Side-chain requirements for binding a cohesin domain-containing protein

A protein surface built largely from β-strands poses a mixed chemical problem: a partner must satisfy exposed backbone groups, cover nonpolar side chains and accommodate the charges around them. The target here was such a surface, on a cohesin domain-containing protein from Acidobacteriota, and its partner was a 77-residue minibinder. All structures and outcomes were computed, with effects on binding inferred from predicted complexes rather than measured.

Target sequence: MTQPAGSTFAVNVLLTGAQNVYSVPLQVSYDPKVLQVVNVSNGGLLSQDGQAVALVHRDDEQSGALQITATRPPGSAGISGQGAVVTLTFMAKASGQSTLTISKGGAKDPSMQSLPVSGAVATVTVQ

Starting binder sequence: GEYEFPFDDDIYFQVNDREYRFSPRRFRFDRRYRVFYVRYRGILFILRFFDDDPNFFIPYFDYDPDDDDLYYLYNAQ

Structure prediction before any mutation:
Amino acid sequence: MTQPAGSTFAVNVLLTGAQNVYSVPLQVSYDPKVLQVVNVSNGGLLSQDGQAVALVHRDDEQSGALQITATRPPGSAGISGQGAVVTLTFMAKASGQSTLTISKGGAKDPSMQSLPVSGAVATVTVQ
Amino acid sequence: GEYEFPFDDDIYFQVNDREYRFSPRRFRFDRRYRVFYVRYRGILFILRFFDDDPNFFIPYFDYDPDDDDLYYLYNAQ
């Protein structure tokens, strides 16, 4: 995708084929010379049944590592389906290309057992 | 120490589409439940370790309908 320098844009982190998902810790890797993290927000998948989602993130701007966890309320069942787990808002700082990679992560069921997930890659071009 | 908050970056915590930013030093630690917590504006913000990856925390929150409800932490001691 292509974005003008100085623009702000959103990217969804999608989870397909989710079954019994309770908590999603994930790390997004990006090029901090090209992109700046502006916000991380709930994507809707984990709250599709109306339950509130707690979301925490921290951003290491030097390495371009954004660590996020989105979690359903304590005691709730897992959610199944597909959709956005989180929405990432970036600012395009400078011309160049950045790959967005889910470089670490996993999904957990309500018993905190790991569920299979696969990494995702996207490329953002800033002009 | 052993129970110091493990990260230096600000922690952004989101509840119901509202975002809260905390310095890591704002978090206290409860040893019985192994959680970090901070109280702010009637909300108790909680971070719990993932057992298998200490680089990530599980976020929880609780609204305080009473005197800034630390009920979970105090009554669980």
């Amino acid at each position: 995708m292509t974005q003008p320098a100085g623009s702000t844009f959103a990217v969804n982190v999608l989870l397909t084929g989710a079954q019994n998902v309770y908590s999603v810790p994930l790390q997004v890797s990006y090029d901090p010379k090209v992109l700046q993290v502006v916000n991380v927000s709930n994507g809707g998948l984990l709250s599709q049944d109306g339950q509130a989602v707690a979301l925490v993130h921290r951003d290491d701007e030097q390495s371009g590592a954004l660590q996020i966890t989105a979690t359903r309320p304590p005691g709730s069942a897992g959610i199944s389906g597909q959709g956005a787990v989180v929405t990432l808002t970036f600012m395009a700082k400078a011309s160049g290309q950045s790959t967005l990679t889910i470089s670490k992560g996993g999904a957990k069921d309500p018993s905190m057992q790991s569920l299979p997930v696969s990494g995702a890659v996207a490329t953002v071009t800033v002009q | 120490g052993e129970y110091e908050f493990p990260f230096d970056d600000d922690i952004y915590f989101q509840v119901n589409d509202r975002e809260y930013r905390f310095s890591p030093r704002r978090f206290r630690f409860d040893r019985r439940y192994r959680v970090f917590y901070v109280r702010y504006r009637g909300i108790l913000f909680i971070l719990r370790f993932f057992d298998d990856d200490p680089n990530f925390f599980i976020p929880y929150f609780d609204y305080d309908p009473d005197d800034d409800d630390l009920y979970y932490l105090y009554n669980a001691q």

Initially, the binder's first strand paired with the target's Leu55 and His57, while its sixth strand lay across the target's Ala54, Val56, Thr69 and Thr71. Binder loops reached the target's Pro25, Arg58 and Lys108. Each trial mutated the incumbent, the best binder up to that point.

1. Judged against the incumbent, the phenylalanine 57 to leucine variant had a looser predicted hold on the target. This sixth-strand position kept its backbone hydrogen bond to the target's Thr69, and the binder's Glu19 gained a bond to the target's His57. The contacts did not explain the decline, and the mutation was discarded.

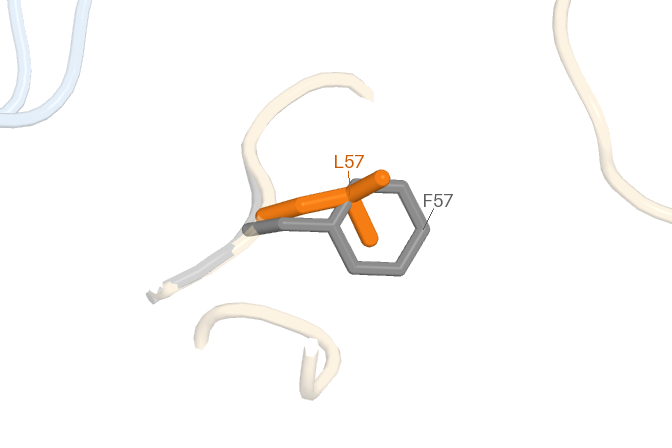
Phenylalanine 57 to leucine, with the old side chain gray and the new orange; target residues, blue in other close-ups, are too distant to be drawn. Throughout, dashed lines are the polar contacts of just the one model drawn; some don't hold up in repeat predictions, and the text doesn't count them.

2. With aspartate 52 changed to serine, the complex was predicted to form about as readily. This loop residue exchanged a salt bridge with the target's Lys108 for a hydrogen bond, suggesting that a neutral polar partner sufficed. The incumbent was retained.

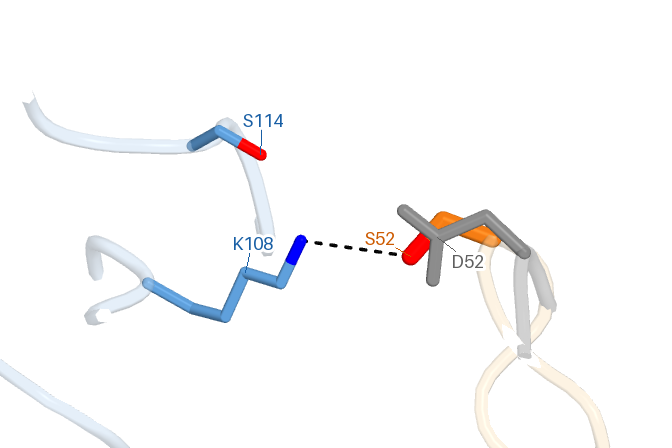
Aspartate 52 to serine, beside the target's Lys108 and Ser114.

3. Next to the incumbent, a variant combining aspartate 9 to glutamate, phenylalanine 13 to leucine, arginine 48 to leucine and phenylalanine 56 to asparagine was predicted to bind far worse. No reliable docking arrangement emerged, so its contacts could not be read. Previously, Asp9 had met the target's Arg58, Phe13 its Val56, and Phe56 its Pro25, Leu26 and Gln67; Arg48 had no stable partner. The set was rejected without an identifiable culprit.

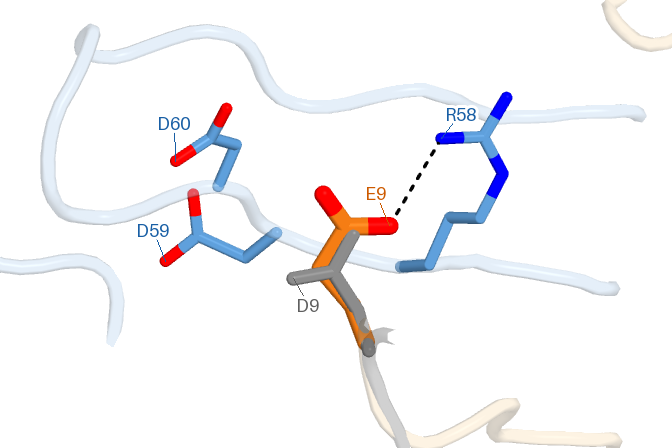
Aspartate 9 to glutamate, with the target's Arg58, Asp59 and Asp60.

4. For glutamine 14 to threonine, predicted binding improved relative to the incumbent. Both residues paired with the backbone of the target's Leu55, rested against that residue and hydrogen-bonded to the backbone of its Val40. With contacts unchanged, the gain may have reflected the preference of β-branched threonine for strands. This variant became the incumbent.

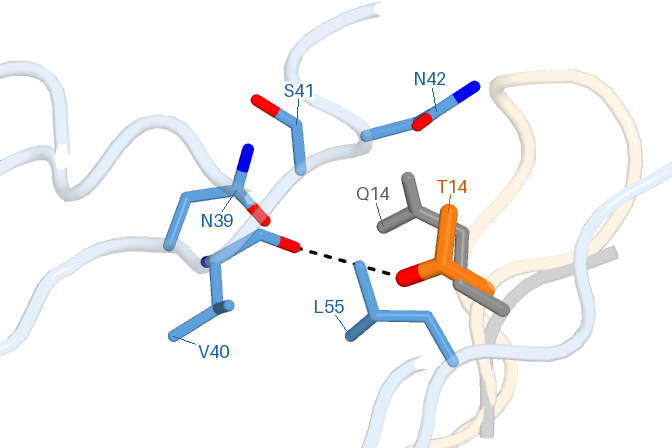
Glutamine 14 to threonine, near the target's Asn39, Val40, Asn42 and Leu55.

5. Together, aspartate 9 to glutamate, glutamate 19 to glutamine, aspartate 62 to serine and alanine 76 to leucine improved predicted binding. The longer Glu9 preserved the salt bridge to the target's Arg58 and now lay against its Asp59 and Asp60, although still near the latter's like charge. In the second strand, Gln19 turned a marginal contact into a hydrogen bond with the target's Asn39. Ser62 made no lasting contact, and Leu76 only grazed the target's Pro74. No mutation could be credited individually, and all four were carried forward.

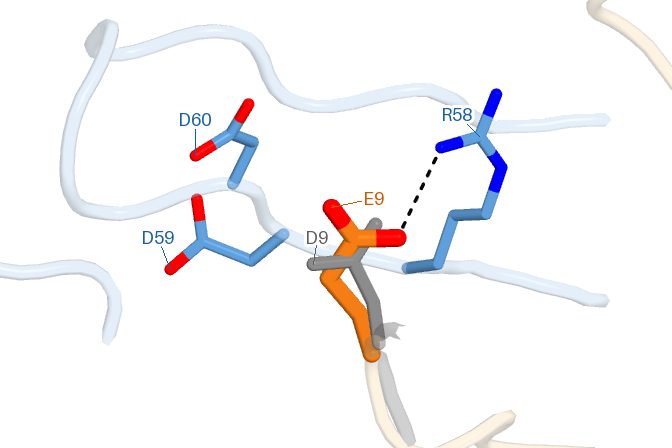
Aspartate 9 to glutamate, alongside the target's Arg58, Asp59 and Asp60.

6. With tyrosine 12 to arginine, threonine 14 to phenylalanine, tyrosine 60 to phenylalanine and tyrosine 72 to lysine, the modelled hold was far looser than the incumbent's. Strand pairing survived, Phe14 additionally touched the target's Asn42, and Phe60 still met its Pro74. The helical Lys72, however, lost tyrosine's contact with that proline. Either this loss or less suitable first-strand side chains could have contributed, and the set was discarded.

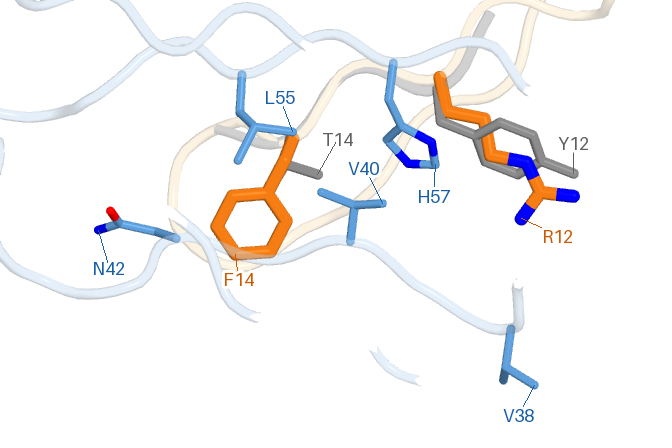
Threonine 14 to phenylalanine and tyrosine 12 to arginine, with the target's Val40, Asn42, Leu55 and His57.

7. After leucine 73 was changed to valine, the complex was expected to form about as readily. Neither helical residue engaged the target consistently. Elsewhere, the binder's Gln77 gained a hydrogen bond to the target's Tyr22, while the binder's Phe56 left the target's Lys104. The incumbent stood.

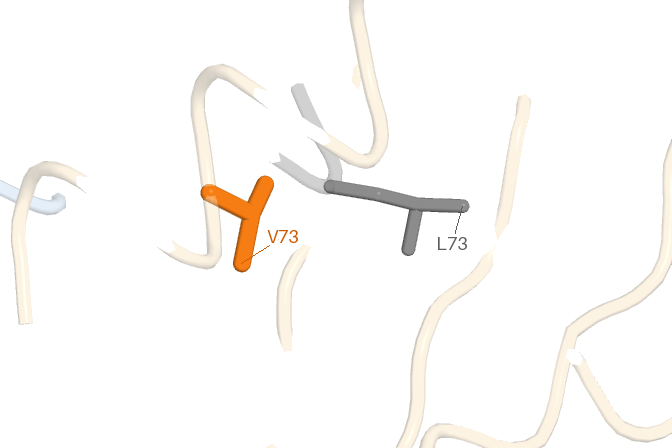
Leucine 73 to valine, with the old binder overlaid on the new pose and no target residue near enough to draw.

8. A variant carrying tyrosine 12 to leucine, leucine 47 to phenylalanine, tyrosine 60 to leucine and leucine 76 to isoleucine was predicted to bind far worse than the incumbent. Leu12 maintained pairing with the target's His57, but Phe47 scarcely reached its Val56, and positions 60 and 76 lost its Pro74. The binder's Pro59 and Phe61 also shed contacts, despite gains elsewhere. Nonpolar character alone apparently could not replace a fitting shape, and the set was rejected.

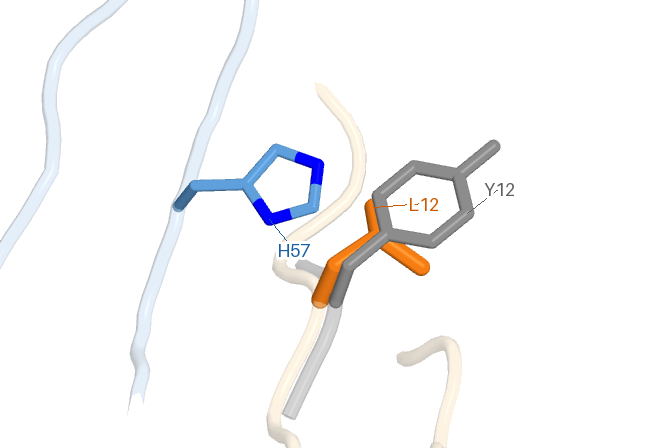
Tyrosine 12 to leucine, against the target's His57.

9. For leucine 47 to lysine, predicted binding was greatly weakened. This fifth-strand position lost its contact with the target's Val56, and the binder's Phe50 withdrew from the target's Pro25, Thr69 and Lys108. New contacts elsewhere did not compensate. A charged side chain was probably ill suited to covering valine, and Leu47 was kept.

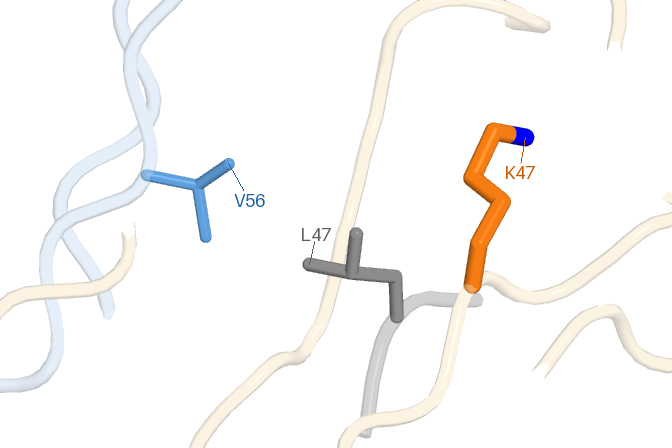
Leucine 47 to lysine, near the target's Val56.

10. In combination, glutamate 9 to glutamine, aspartate 10 to isoleucine, phenylalanine 50 to arginine and tyrosine 60 to phenylalanine had little effect on predicted binding. Gln9 replaced the salt bridge to the target's Arg58 with a hydrogen bond, Ile10 remained peripheral, and Phe60 stayed on the target's Pro74. Arg50 gave up phenylalanine's contacts with the target's Pro25, Thr69 and Met112, but bonded to the backbone of its Gly106 and lay along its like-charged Lys108. Gains and losses may have cancelled, and the incumbent remained.

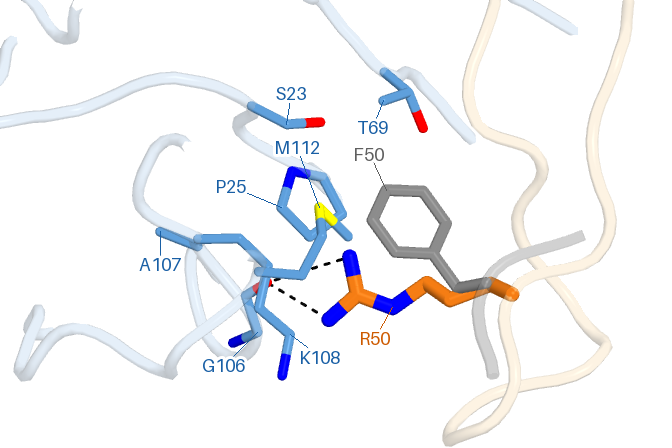
Phenylalanine 50 to arginine, among the target's Pro25, Thr69, Gly106, Lys108 and Met112.

11. The glutamine 19 to asparagine variant's predicted hold was neither appreciably firmer nor looser than the incumbent's. The shorter amide still hydrogen-bonded to the target's Asn39, so either length seemed adequate. Gln19 was retained.

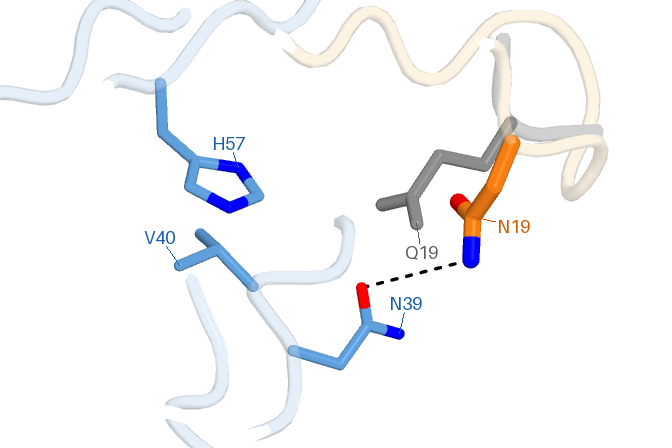
Glutamine 19 to asparagine, beside the target's Asn39, Val40 and His57.

12. With phenylalanine 61 changed to tyrosine, the modelled complex formed about as readily. The sixth-strand ring stayed on the target's Ala54 but lost its Ala52. The added hydroxyl brought no evident benefit and was not adopted.

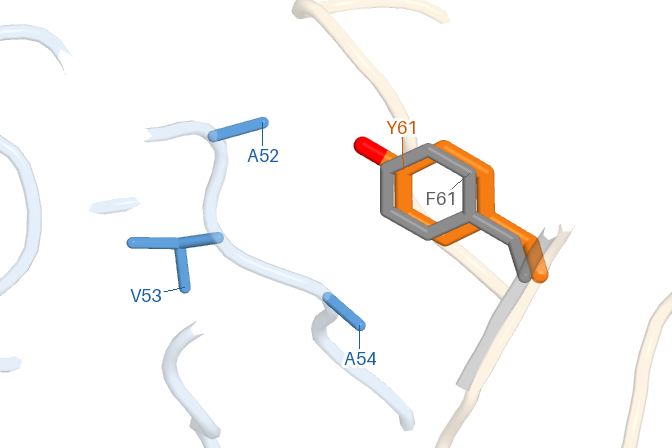
Phenylalanine 61 to tyrosine, by the target's Ala52, Val53 and Ala54.

13. Next to the incumbent, a variant with glutamate 9 to tyrosine, aspartate 10 to tryptophan, phenylalanine 13 to methionine and phenylalanine 50 to valine was predicted to bind worse. Tyr9 lay against the target's Arg58 without a salt bridge, Trp10 remained peripheral, and Met13 settled on the target's Val56. Val50 kept only a faint contact with the target's Lys108, whose salt bridge passed from the binder's Asp52 to Asp51. Unlike glutamine and arginine in trial 10, the residues at 9 and 50 offered no replacement hydrogen bonds, which may have mattered. The set was discarded.

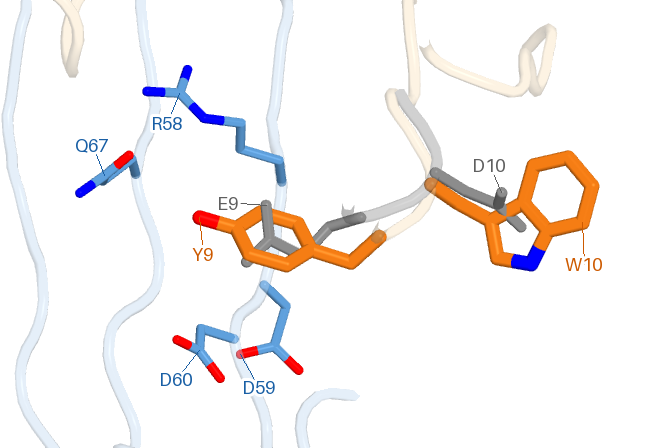
Glutamate 9 to tyrosine and aspartate 10 to tryptophan, with the target's Arg58, Asp59, Asp60 and Gln67.

14. For glutamate 9 to aspartate, asparagine 55 to aspartate, isoleucine 58 to asparagine and proline 59 to tryptophan, predicted binding fell far below the incumbent's. Asp9 kept its salt bridge, and Asp55 traded a backbone bond to the target's Arg58 for a salt bridge with its Lys104. However, Asn58 left the target's Thr71 and hardly reached its Met112, while Trp59 lost its Leu55, Thr69 and Thr71. The binder's Leu47 also left the target's Val56. Disrupted sixth-strand packing was a plausible cause, and the set was rejected.

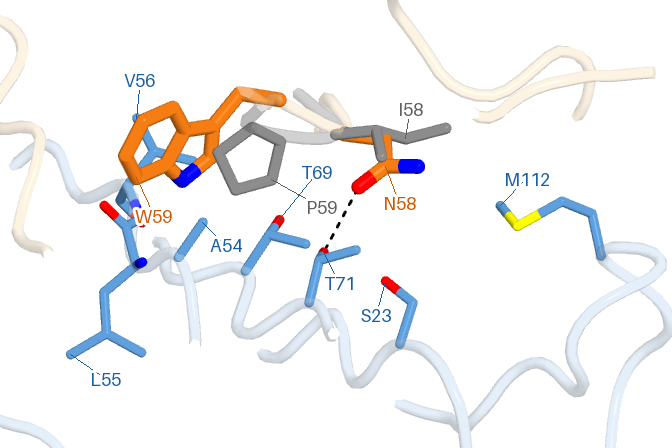
Proline 59 to tryptophan and isoleucine 58 to asparagine, over the target's Ala54, Val56, Thr69, Thr71 and Met112.

15. Together, tyrosine 12 to glutamate, asparagine 55 to leucine, phenylalanine 56 to leucine and phenylalanine 61 to lysine greatly weakened predicted binding. The binder shifted, its Leu56 abandoning the target's Pro25 region for Ala54 and its Leu55 settling on the target's Thr69, Thr71 and Met112. Glu12 added a hydrogen bond to the target's His57, but Lys61 lost the target's Ala52 and Ala54. The removed rings may have helped to seat the binder, and the incumbent was kept.

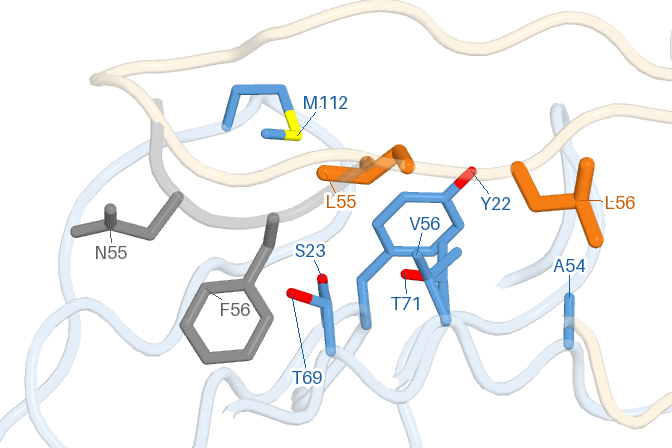
Phenylalanine 56 to leucine and asparagine 55 to leucine, with the old binder overlaid on the new pose near the target's Ala54, Thr69, Thr71 and Met112.

16. Judged against the incumbent, the phenylalanine 13 to leucine variant had much the same predicted hold. Leucine rested on the target's Val56, which the ring had only skimmed in the incumbent. This first-strand mutation was therefore unlikely to explain trial 3 by itself, but it was not carried forward.

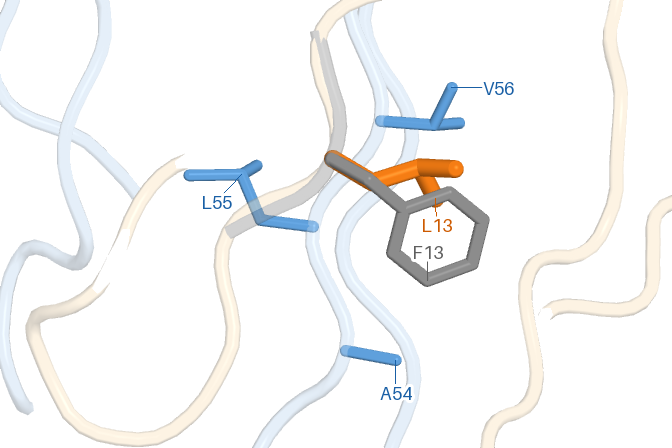
Phenylalanine 13 to leucine, beside the target's Ala54, Leu55 and Val56.

The best design was that of trial 5, carrying Glu9, Thr14, Gln19, Ser62 and Leu76. It was predicted to bind far better than the starting binder, with a confidently modelled interface.

Final binder sequence: GEYEFPFDEDIYFTVNDRQYRFSPRRFRFDRRYRVFYVRYRGILFILRFFDDDPNFFIPYFSYDPDDDDLYYLYNLQ

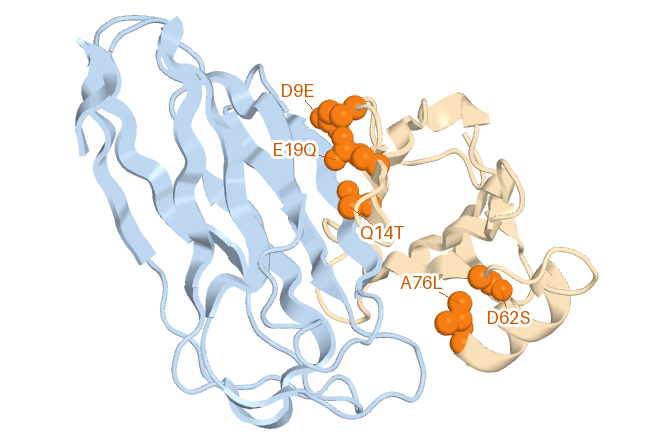
The final complex, with the target pale blue, the binder pale orange and side chains differing from the start shown as orange spheres.

Overall, the predictions favored a binder strand paired with the target's Leu55 and His57, with threonine at binder position 14. They also favored close nonpolar cover: Leu47 on the target's Val56, and Ile58 and Pro59 across its Ala54, Val56, Thr69, Thr71 and Met112. The best design placed aromatic residues at 12, 50, 56, 60, 61 and 72, although evidence for most came from combined mutations, and arginine at 50 was tolerated in one combination. Phenylalanine was preferred to leucine at 57 for reasons that remained unclear.

At the rim, the target's Arg58, Asn39 and Lys108 appeared to accept neutral hydrogen-bonding partners at binder positions 9, 19 and 52. The predictions disfavored lysine at 47 and, less specifically, combinations that removed several aromatic rings or put polar and bulky residues in place of Ile58 and Pro59.